Reviewing a nanobody against a Moritella YceI-like protein

The target was a lipid/polyisoprenoid-binding YceI-like domain-containing protein from Moritella. The site lay across several of its beta strands and the adjoining loops. Nothing described here was made or assayed, and all structures and outcomes were computed.

Target sequence: MKKTLLLSLALLSFQSFATEKFNLTTDFSSISFATIKKQYVVEPATMSGLTGSLDEQGRFAVIAPVANIDTGVSVRNERLNSLFFNTTENPVIMVSGQFDLASLTQPISKMIVPAEVSFYGNKKTFNFPVIITKTANAIIVSSYAPVIITASDFAIPAVNLTKLAATVGGLALSDAVPVNINLVFKK

Starting nanobody: QVQLQESGGGLVQPGGSLRLSCAASGFTIGDNAMSWVRQAPGEGREWVSSIFPDPGFTYYDDSVKGRFTIARDNVKNTLYLLMDSLKSDDTAVYYCTTVVPVGGGSRTRNVWGQGTQVTVSS

The predicted pose of the binder on its target:
Amino acid sequence: MKKTLLLSLALLSFQSFATEKFNLTTDFSSISFATIKKQYVVEPATMSGLTGSLDEQGRFAVIAPVANIDTGVSVRNERLNSLFFNTTENPVIMVSGQFDLASLTQPISKMIVPAEVSFYGNKKTFNFPVIITKTANAIIVSSYAPVIITASDFAIPAVNLTKLAATVGGLALSDAVPVNINLVFKK
Amino acid sequence: QVQLQESGGGLVQPGGSLRLSCAASGFTIGDNAMSWVRQAPGEGREWVSSIFPDPGFTYYDDSVKGRFTIARDNVKNTLYLLMDSLKSDDTAVYYCTTVVPVGGGSRTRNVWGQGTQVTVSS
Repeated sequence: MKKTLLLSLALLSFQSFATEKFNLTTDFSSISFATIKKQYVVEPATMSGLTGSLDEQGRFAVIAPVANIDTGVSVRNERLNSLFFNTTENPVIMVSGQFDLASLTQPISKMIVPAEVSFYGNKKTFNFPVIITKTANAIIVSSYAPVIITASDFAIPAVNLTKLAATVGGLALSDAVPVNINLVFKK
Repeated sequence: QVQLQESGGGLVQPGGSLRLSCAASGFTIGDNAMSWVRQAPGEGREWVSSIFPDPGFTYYDDSVKGRFTIARDNVKNTLYLLMDSLKSDDTAVYYCTTVVPVGGGSRTRNVWGQGTQVTVSS
């Protein structure tokens, strides 16, 4: 009896070491945003090539290569990278945080997830309103409302936007963009 | 004062190995995402690898995945890049970099080391 109880306790200890990590699935994950010019011309864009991880404690990190911005127009991609983002100095956006994964007892949950975003030599925390879908081997995170992110959130110099605007005849460009995420983390 | 100093570069043959070190002072590397970035002659800077604060998730560019390992020693306050199976395409100046606070509020700045040269040639 005592030996059988000790064996059972040892098996329970081994179960506690099986902490699982979910990896971001690059092909199914993206960040979507849009730029606004002339106050009403909306030009969509995506950021792909994301990598990242999520553990069972709800700790997460995501890396977005800035060079993977896609506006559907290659010269616009080049201008954004060279003139606005200065990707030579700022090649990646880094995102991290933690949410209460243990509270996800339902297959579908709605929550606000704070995430620290690091870009252009600056860090800022944004609150992402998301739906989290939990399956046997995946966690899917989708925006249910956009987050507004501005150039000033990262202290991107105002002159960068002016340089970008000069390439389109000095048209007014918004420094604020709506951002949505669609992230798939798999075992 | 916040500083990063790389070392461990050198001349190596293809298939060889090197360990780069990045000594940090003025901040705690375990509290910040730390990155390696490289620059080949006449090219822009290329992100190589990053390590995040606890639990220490690591990420690699596809060109180095499986060959390079990023690690940190929080006691020595030192970041490492273990480079195996080196190729001529890996020839570059390697920098460590991070973003740190510069006072109160939300202000931060990039910190870069001076770089260490890695040369892979036969």

Residues were numbered sequentially along each chain, without an antibody scheme. The target's strands presented a hydrophobic patch of A61, I63, V92 and M94, bordered by S53 and R59. The binder's CDR2 lay over these strands, its framework reached the target's E89 and P91, and its CDR3 met the target's G121, N122 and K123. This nanobody served as the first working design.

Trial 1 made two CDR2 replacements, F to M at position 52 and F to Y at position 57. F52 had rested on the target's A61, I63, M94 and S96, and F57 on S53 through D55 and R59 through A61. The pair was predicted to destabilize the complex severely. No reliable binding arrangement emerged, so the effects of losing one ring and adding a hydroxyl to the other could not be separated.

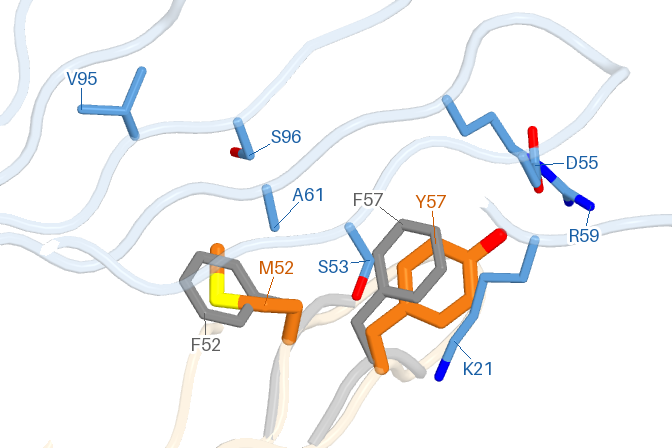
F to M at position 52 and F to Y at position 57, laid onto the earlier pose, with old side chains gray, new ones orange and target residues including S53, R59, A61 and S96 blue. Here and below, any dashes link polar atoms that lie close in one sampled model; the text follows the consensus of the predictions, so the two can differ.

Trial 2 changed the same two strand-facing rings, F to L at position 52 and F to H at position 57. Strong destabilization was again predicted, with no dependable pose. A smaller aliphatic group and a polar ring may have covered the strands less well.

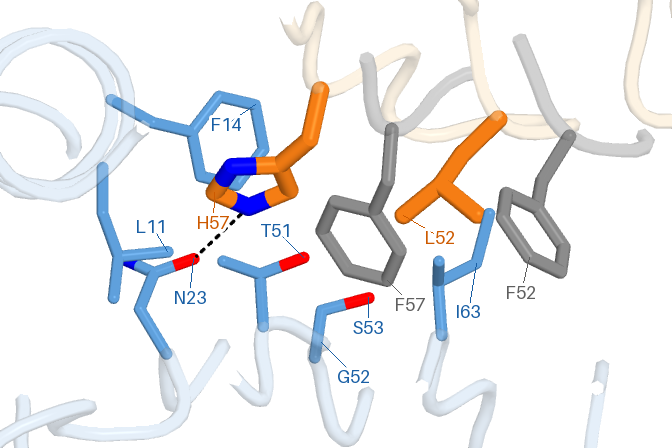
F to L at position 52 and F to H at position 57, with target T51, G52, S53 and I63.

Trial 3 replaced V with H at position 99 in CDR3, where valine had touched the target's G121, N122 and K123 and hydrogen-bonded to K123 through its backbone. The predicted complex was much less stable and its geometry uncertain. A rigid imidazole perhaps fitted poorly against this turn.

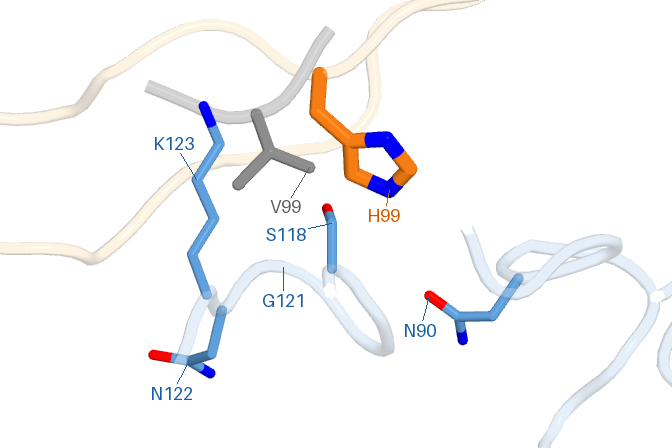
V to H at position 99, with target G121, N122 and K123.

Trial 4 combined P to Y at position 55, beside the target's R59, with V to I at position 99, against the G121 turn. This was predicted to stabilize the complex and became the working design. Y55 stayed against R59, and I99 against G121 and K123. In the framework, V37 took over from W47 on the target's P91 and R45 reached its T88, although the binder lost N32's hydrogen bond to K123 and D54's salt bridge to R59. Better seating may have outweighed those losses, but neither replacement could be credited alone.

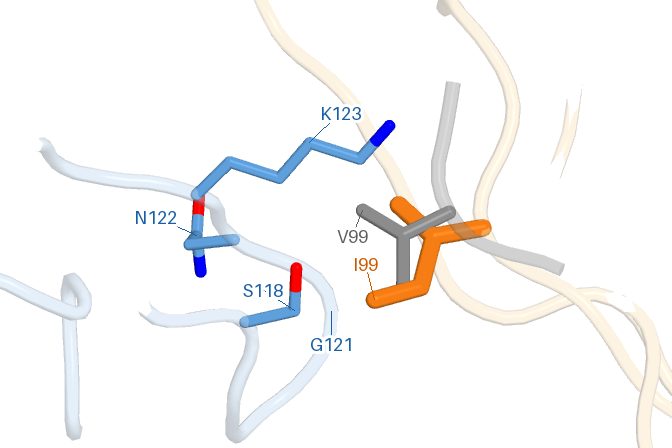
V to I at position 99, with target S118, G121 and K123.

Trial 5 introduced S to F at position 50 in CDR2, where serine had only grazed the target's I63 and M94. A large destabilization was predicted. The binder could not be placed reliably, possibly because there was no room for a ring.

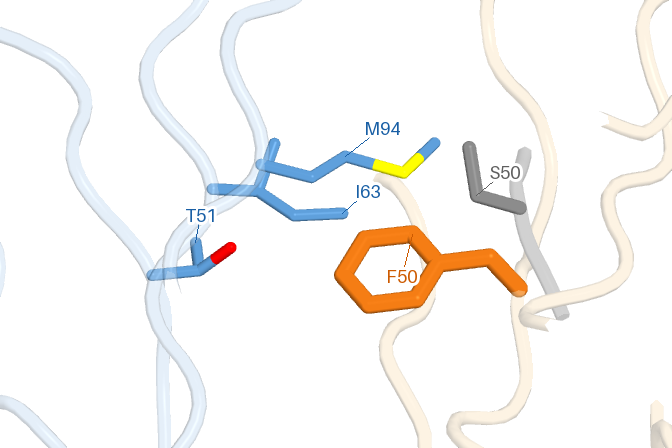
S to F at position 50, with target T51, I63 and M94.

Trial 6 paired Y to G at position 55 with I to H at position 99, altering the contacts with the target's R59, G121 and K123. Together they were predicted to destabilize the complex greatly, leaving no trustworthy pose. Given trial 3, histidine alone might have sufficed.

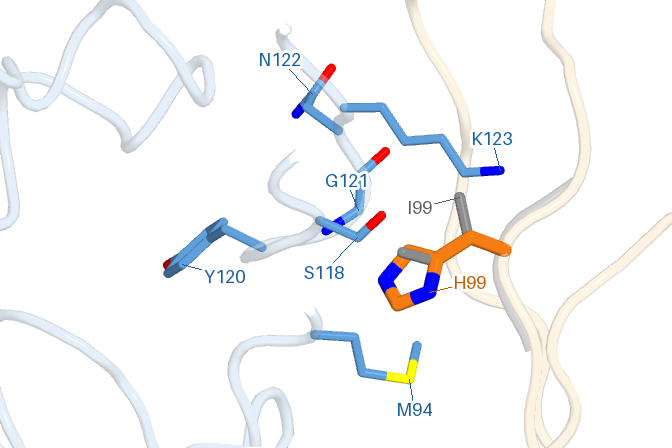
I to H at position 99, with target S118, G121 and K123.

Trial 7 made the CDR3 replacement N to Y at position 110. The asparagine had hydrogen-bonded to the target's N90 and the backbone of E89. Predicted stability fell sharply, and the pose was unresolved. A bulky phenol probably could not reproduce the compact amide's bonds.

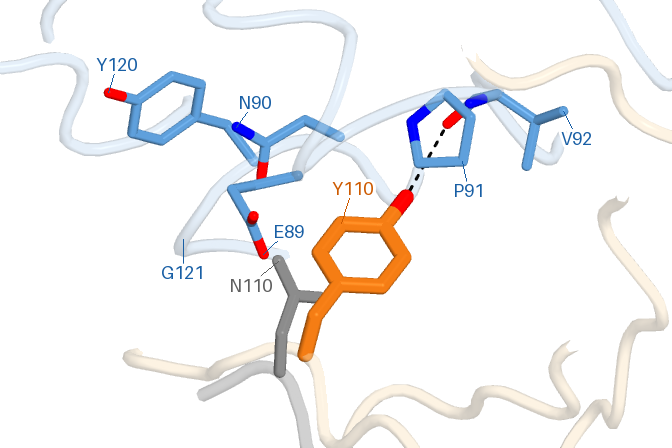
N to Y at position 110, with target E89, N90 and G121.

Trial 8 tried Y to F at position 59 in CDR2. The tyrosine had covered the target's T51, G52, S53, A61 and I63 and hydrogen-bonded to S53. The replacement was predicted to stabilize the complex and was kept. Phenylalanine retained the packing without the bond, while the binder's F57 gained contact with the target's S53, F60 and A61. Removing the hydroxyl apparently let the neighboring ring settle onto the strands.

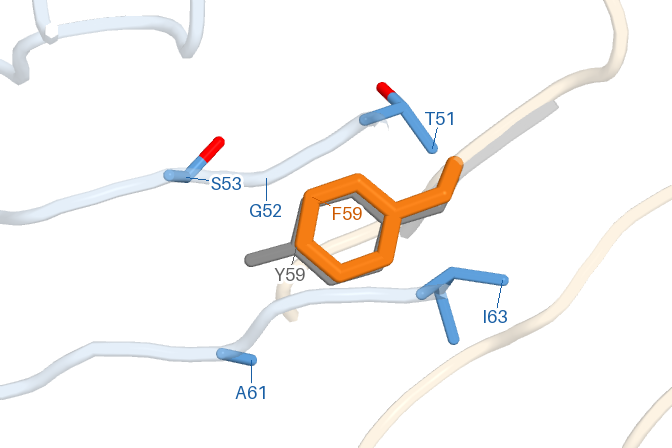
Y to F at position 59, with target T51, S53, A61 and I63.

Trial 9 joined F to Y at position 52, on the hydrophobic patch, with I to H at position 99, against the target's G121 and K123. The modelled complex was strongly destabilized. Y52 kept the old contacts and added a hydrogen bond to the target's V62 backbone, but H99 merely brushed S118 and G121. The binder's R109 and N110 lost bonds to G121 while T108 gained one. Histidine was the likelier cause, though the tyrosine was never assessed alone.

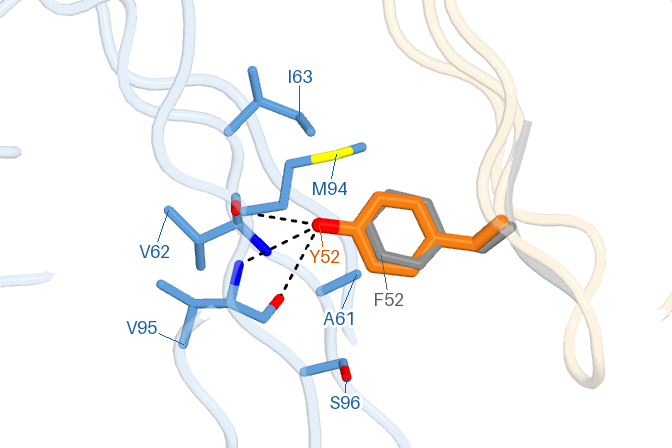
F to Y at position 52, with target A61, V62, I63 and M94.

Trial 10 comprised F to I at position 57 and N to R at position 110. F57 had spanned the target's K21, S53, D55 and R59 through A61, while N110 had bonded to its E89, N90 and G121. The prediction was a far less stable complex without a credible pose. Either replacement could have removed an anchor.

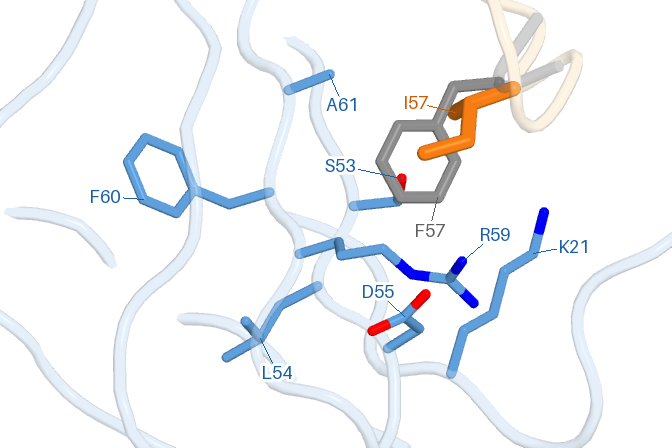
F to I at position 57, with target K21, S53, R59 and A61.

Trial 11 repeated F to I at position 57, now with R to Q at position 109, whose backbone had bonded to that of the target's G121. This too was predicted to destabilize the complex heavily. I57 only skimmed the target's S53, and Q109 its G121, although I99 gained contact with S118. A branched side chain seemed a poor substitute for a flat ring, but the loosened CDR3 may also have mattered.

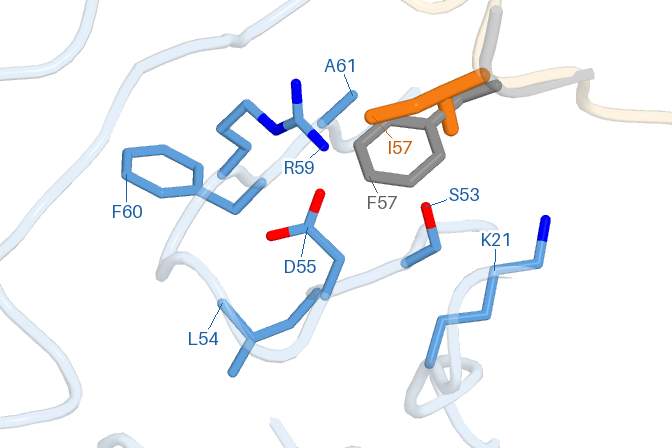
F to I at position 57, with target S53, D55, F60 and A61.

Trial 12 changed I to R at position 99, where isoleucine had leaned on the target's G121 and K123. It was predicted to stabilize the complex, and arginine entered the working design. R99 lay against the target's F119 instead. The binder's S106 formed hydrogen bonds to the target's N122 and K123, and R107 to N122, while T108 and R109 each gave up a bond to G121 and V37 left P91. With no salt bridge appearing, the benefit probably came from arginine's reach and a rearranged CDR3.

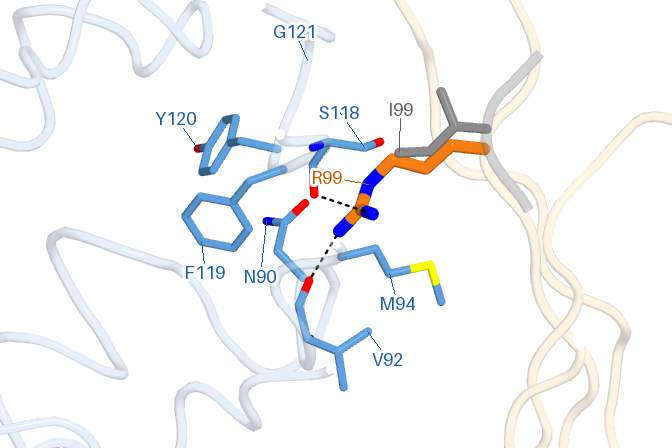
I to R at position 99, with target M94, F119 and G121.

Trial 13 made the CDR1 replacement S to V at position 35, at the fringe of the target's M94. Predicted stability was essentially unchanged, so serine stayed. Valine made fuller contact with M94, but this brought no evident gain.

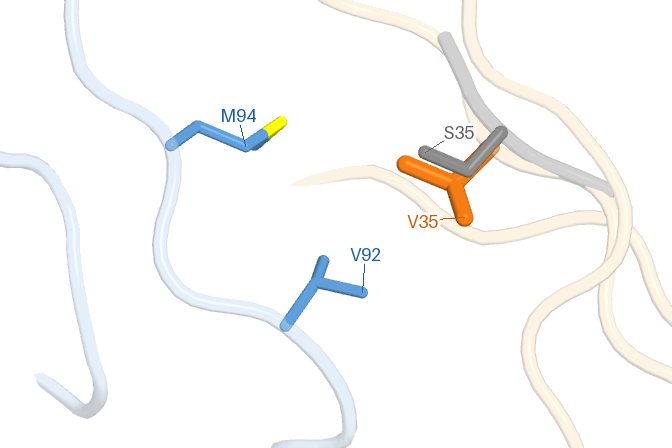
S to V at position 35, with target V92 and M94.

Trial 14 tried R to L at position 99, the contact with the target's F119. A steep loss of stability was predicted. Leucine sat against the target's G121 and K123, and the binder lost S106's bond to N122, A33's contact with M94 and W47's with T51. The shorter side chain seemingly failed to support the arrangement that arginine allowed.

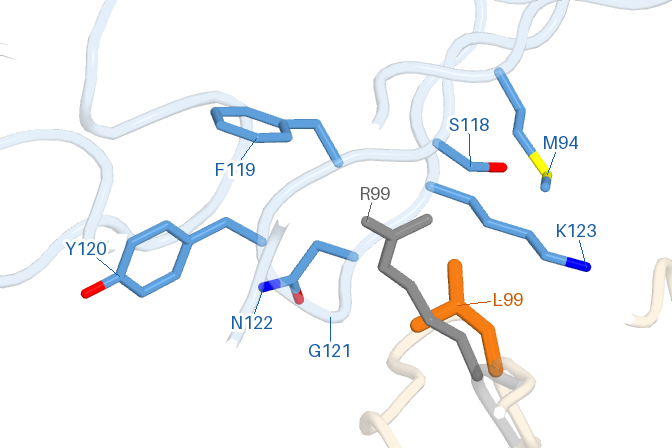
R to L at position 99, with target F119, G121 and K123.

Trial 15 made Y to G at position 55 alone, removing the ring beside the target's R59. The complex was predicted to be about as stable as before, and tyrosine was retained. Glycine made no lasting contact, suggesting that this ring contributed little.

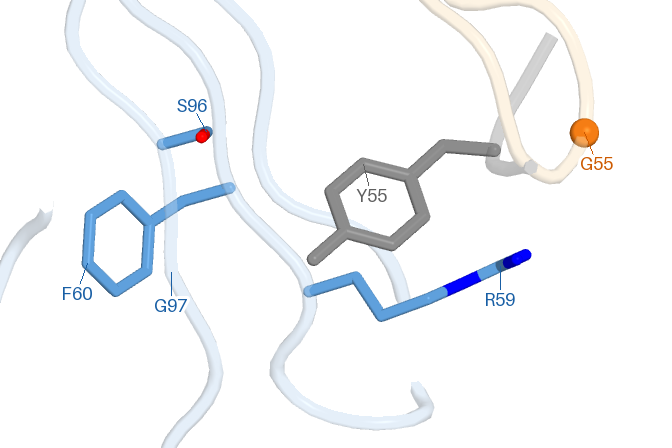
Y to G at position 55, with target R59, F60 and S96.

Trial 16 returned to the residue facing the target's F119, with R to T at position 99. This was predicted to destabilize the complex, though less than leucine had. Threonine touched the target's G121 and K123, the bonds from the binder's S106 and R107 disappeared, and those from T108 and R109 to G121 returned. CDR3 appeared to revert to its earlier arrangement. The contacts did not clearly explain why leucine fared worse.

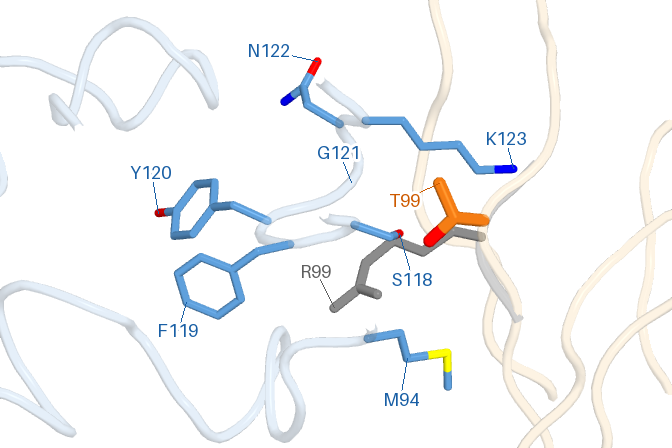
R to T at position 99, with target F119, G121, N122 and K123.

The best design was that of trial 12, carrying P to Y at position 55, Y to F at position 59 and V to R at position 99. Its complex was confidently modelled and predicted to be far more stable than the starting one.

Final nanobody: QVQLQESGGGLVQPGGSLRLSCAASGFTIGDNAMSWVRQAPGEGREWVSSIFPDYGFTFYDDSVKGRFTIARDNVKNTLYLLMDSLKSDDTAVYYCTTRVPVGGGSRTRNVWGQGTQVTVSS

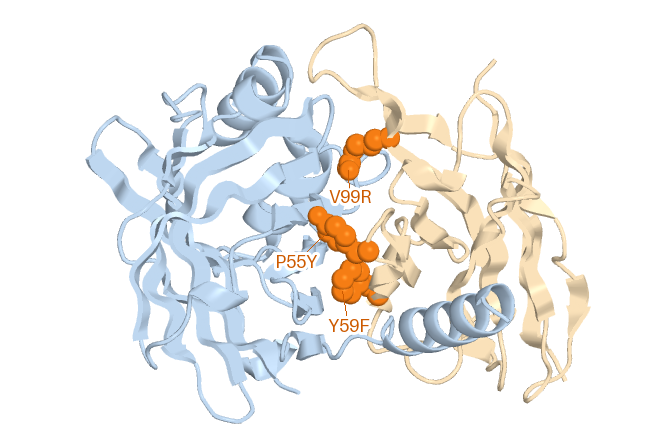
The whole final complex, with the target pale blue, the binder pale orange and side chains that differ from the start as orange spheres.

Overall, the predictions favored phenylalanines at binder positions 52, 57 and 59 across the target's strands, with framework W47 alongside and R45 paired with the target's E89. In CDR3 they favored a long arginine at position 99 reaching the target's F119, hydrogen bonds from positions 106 to 108 to the G121 to K123 turn, and a small amide at position 110. Positions 35 and 55 tolerated the single replacements tried. The predictions argued against a bulky ring at position 50 or 110, a hydroxyl on the ring at 59, and histidine, leucine or threonine at 99. Giving up phenylalanine at 52 or 57 also always fared badly, although that evidence came only from paired replacements.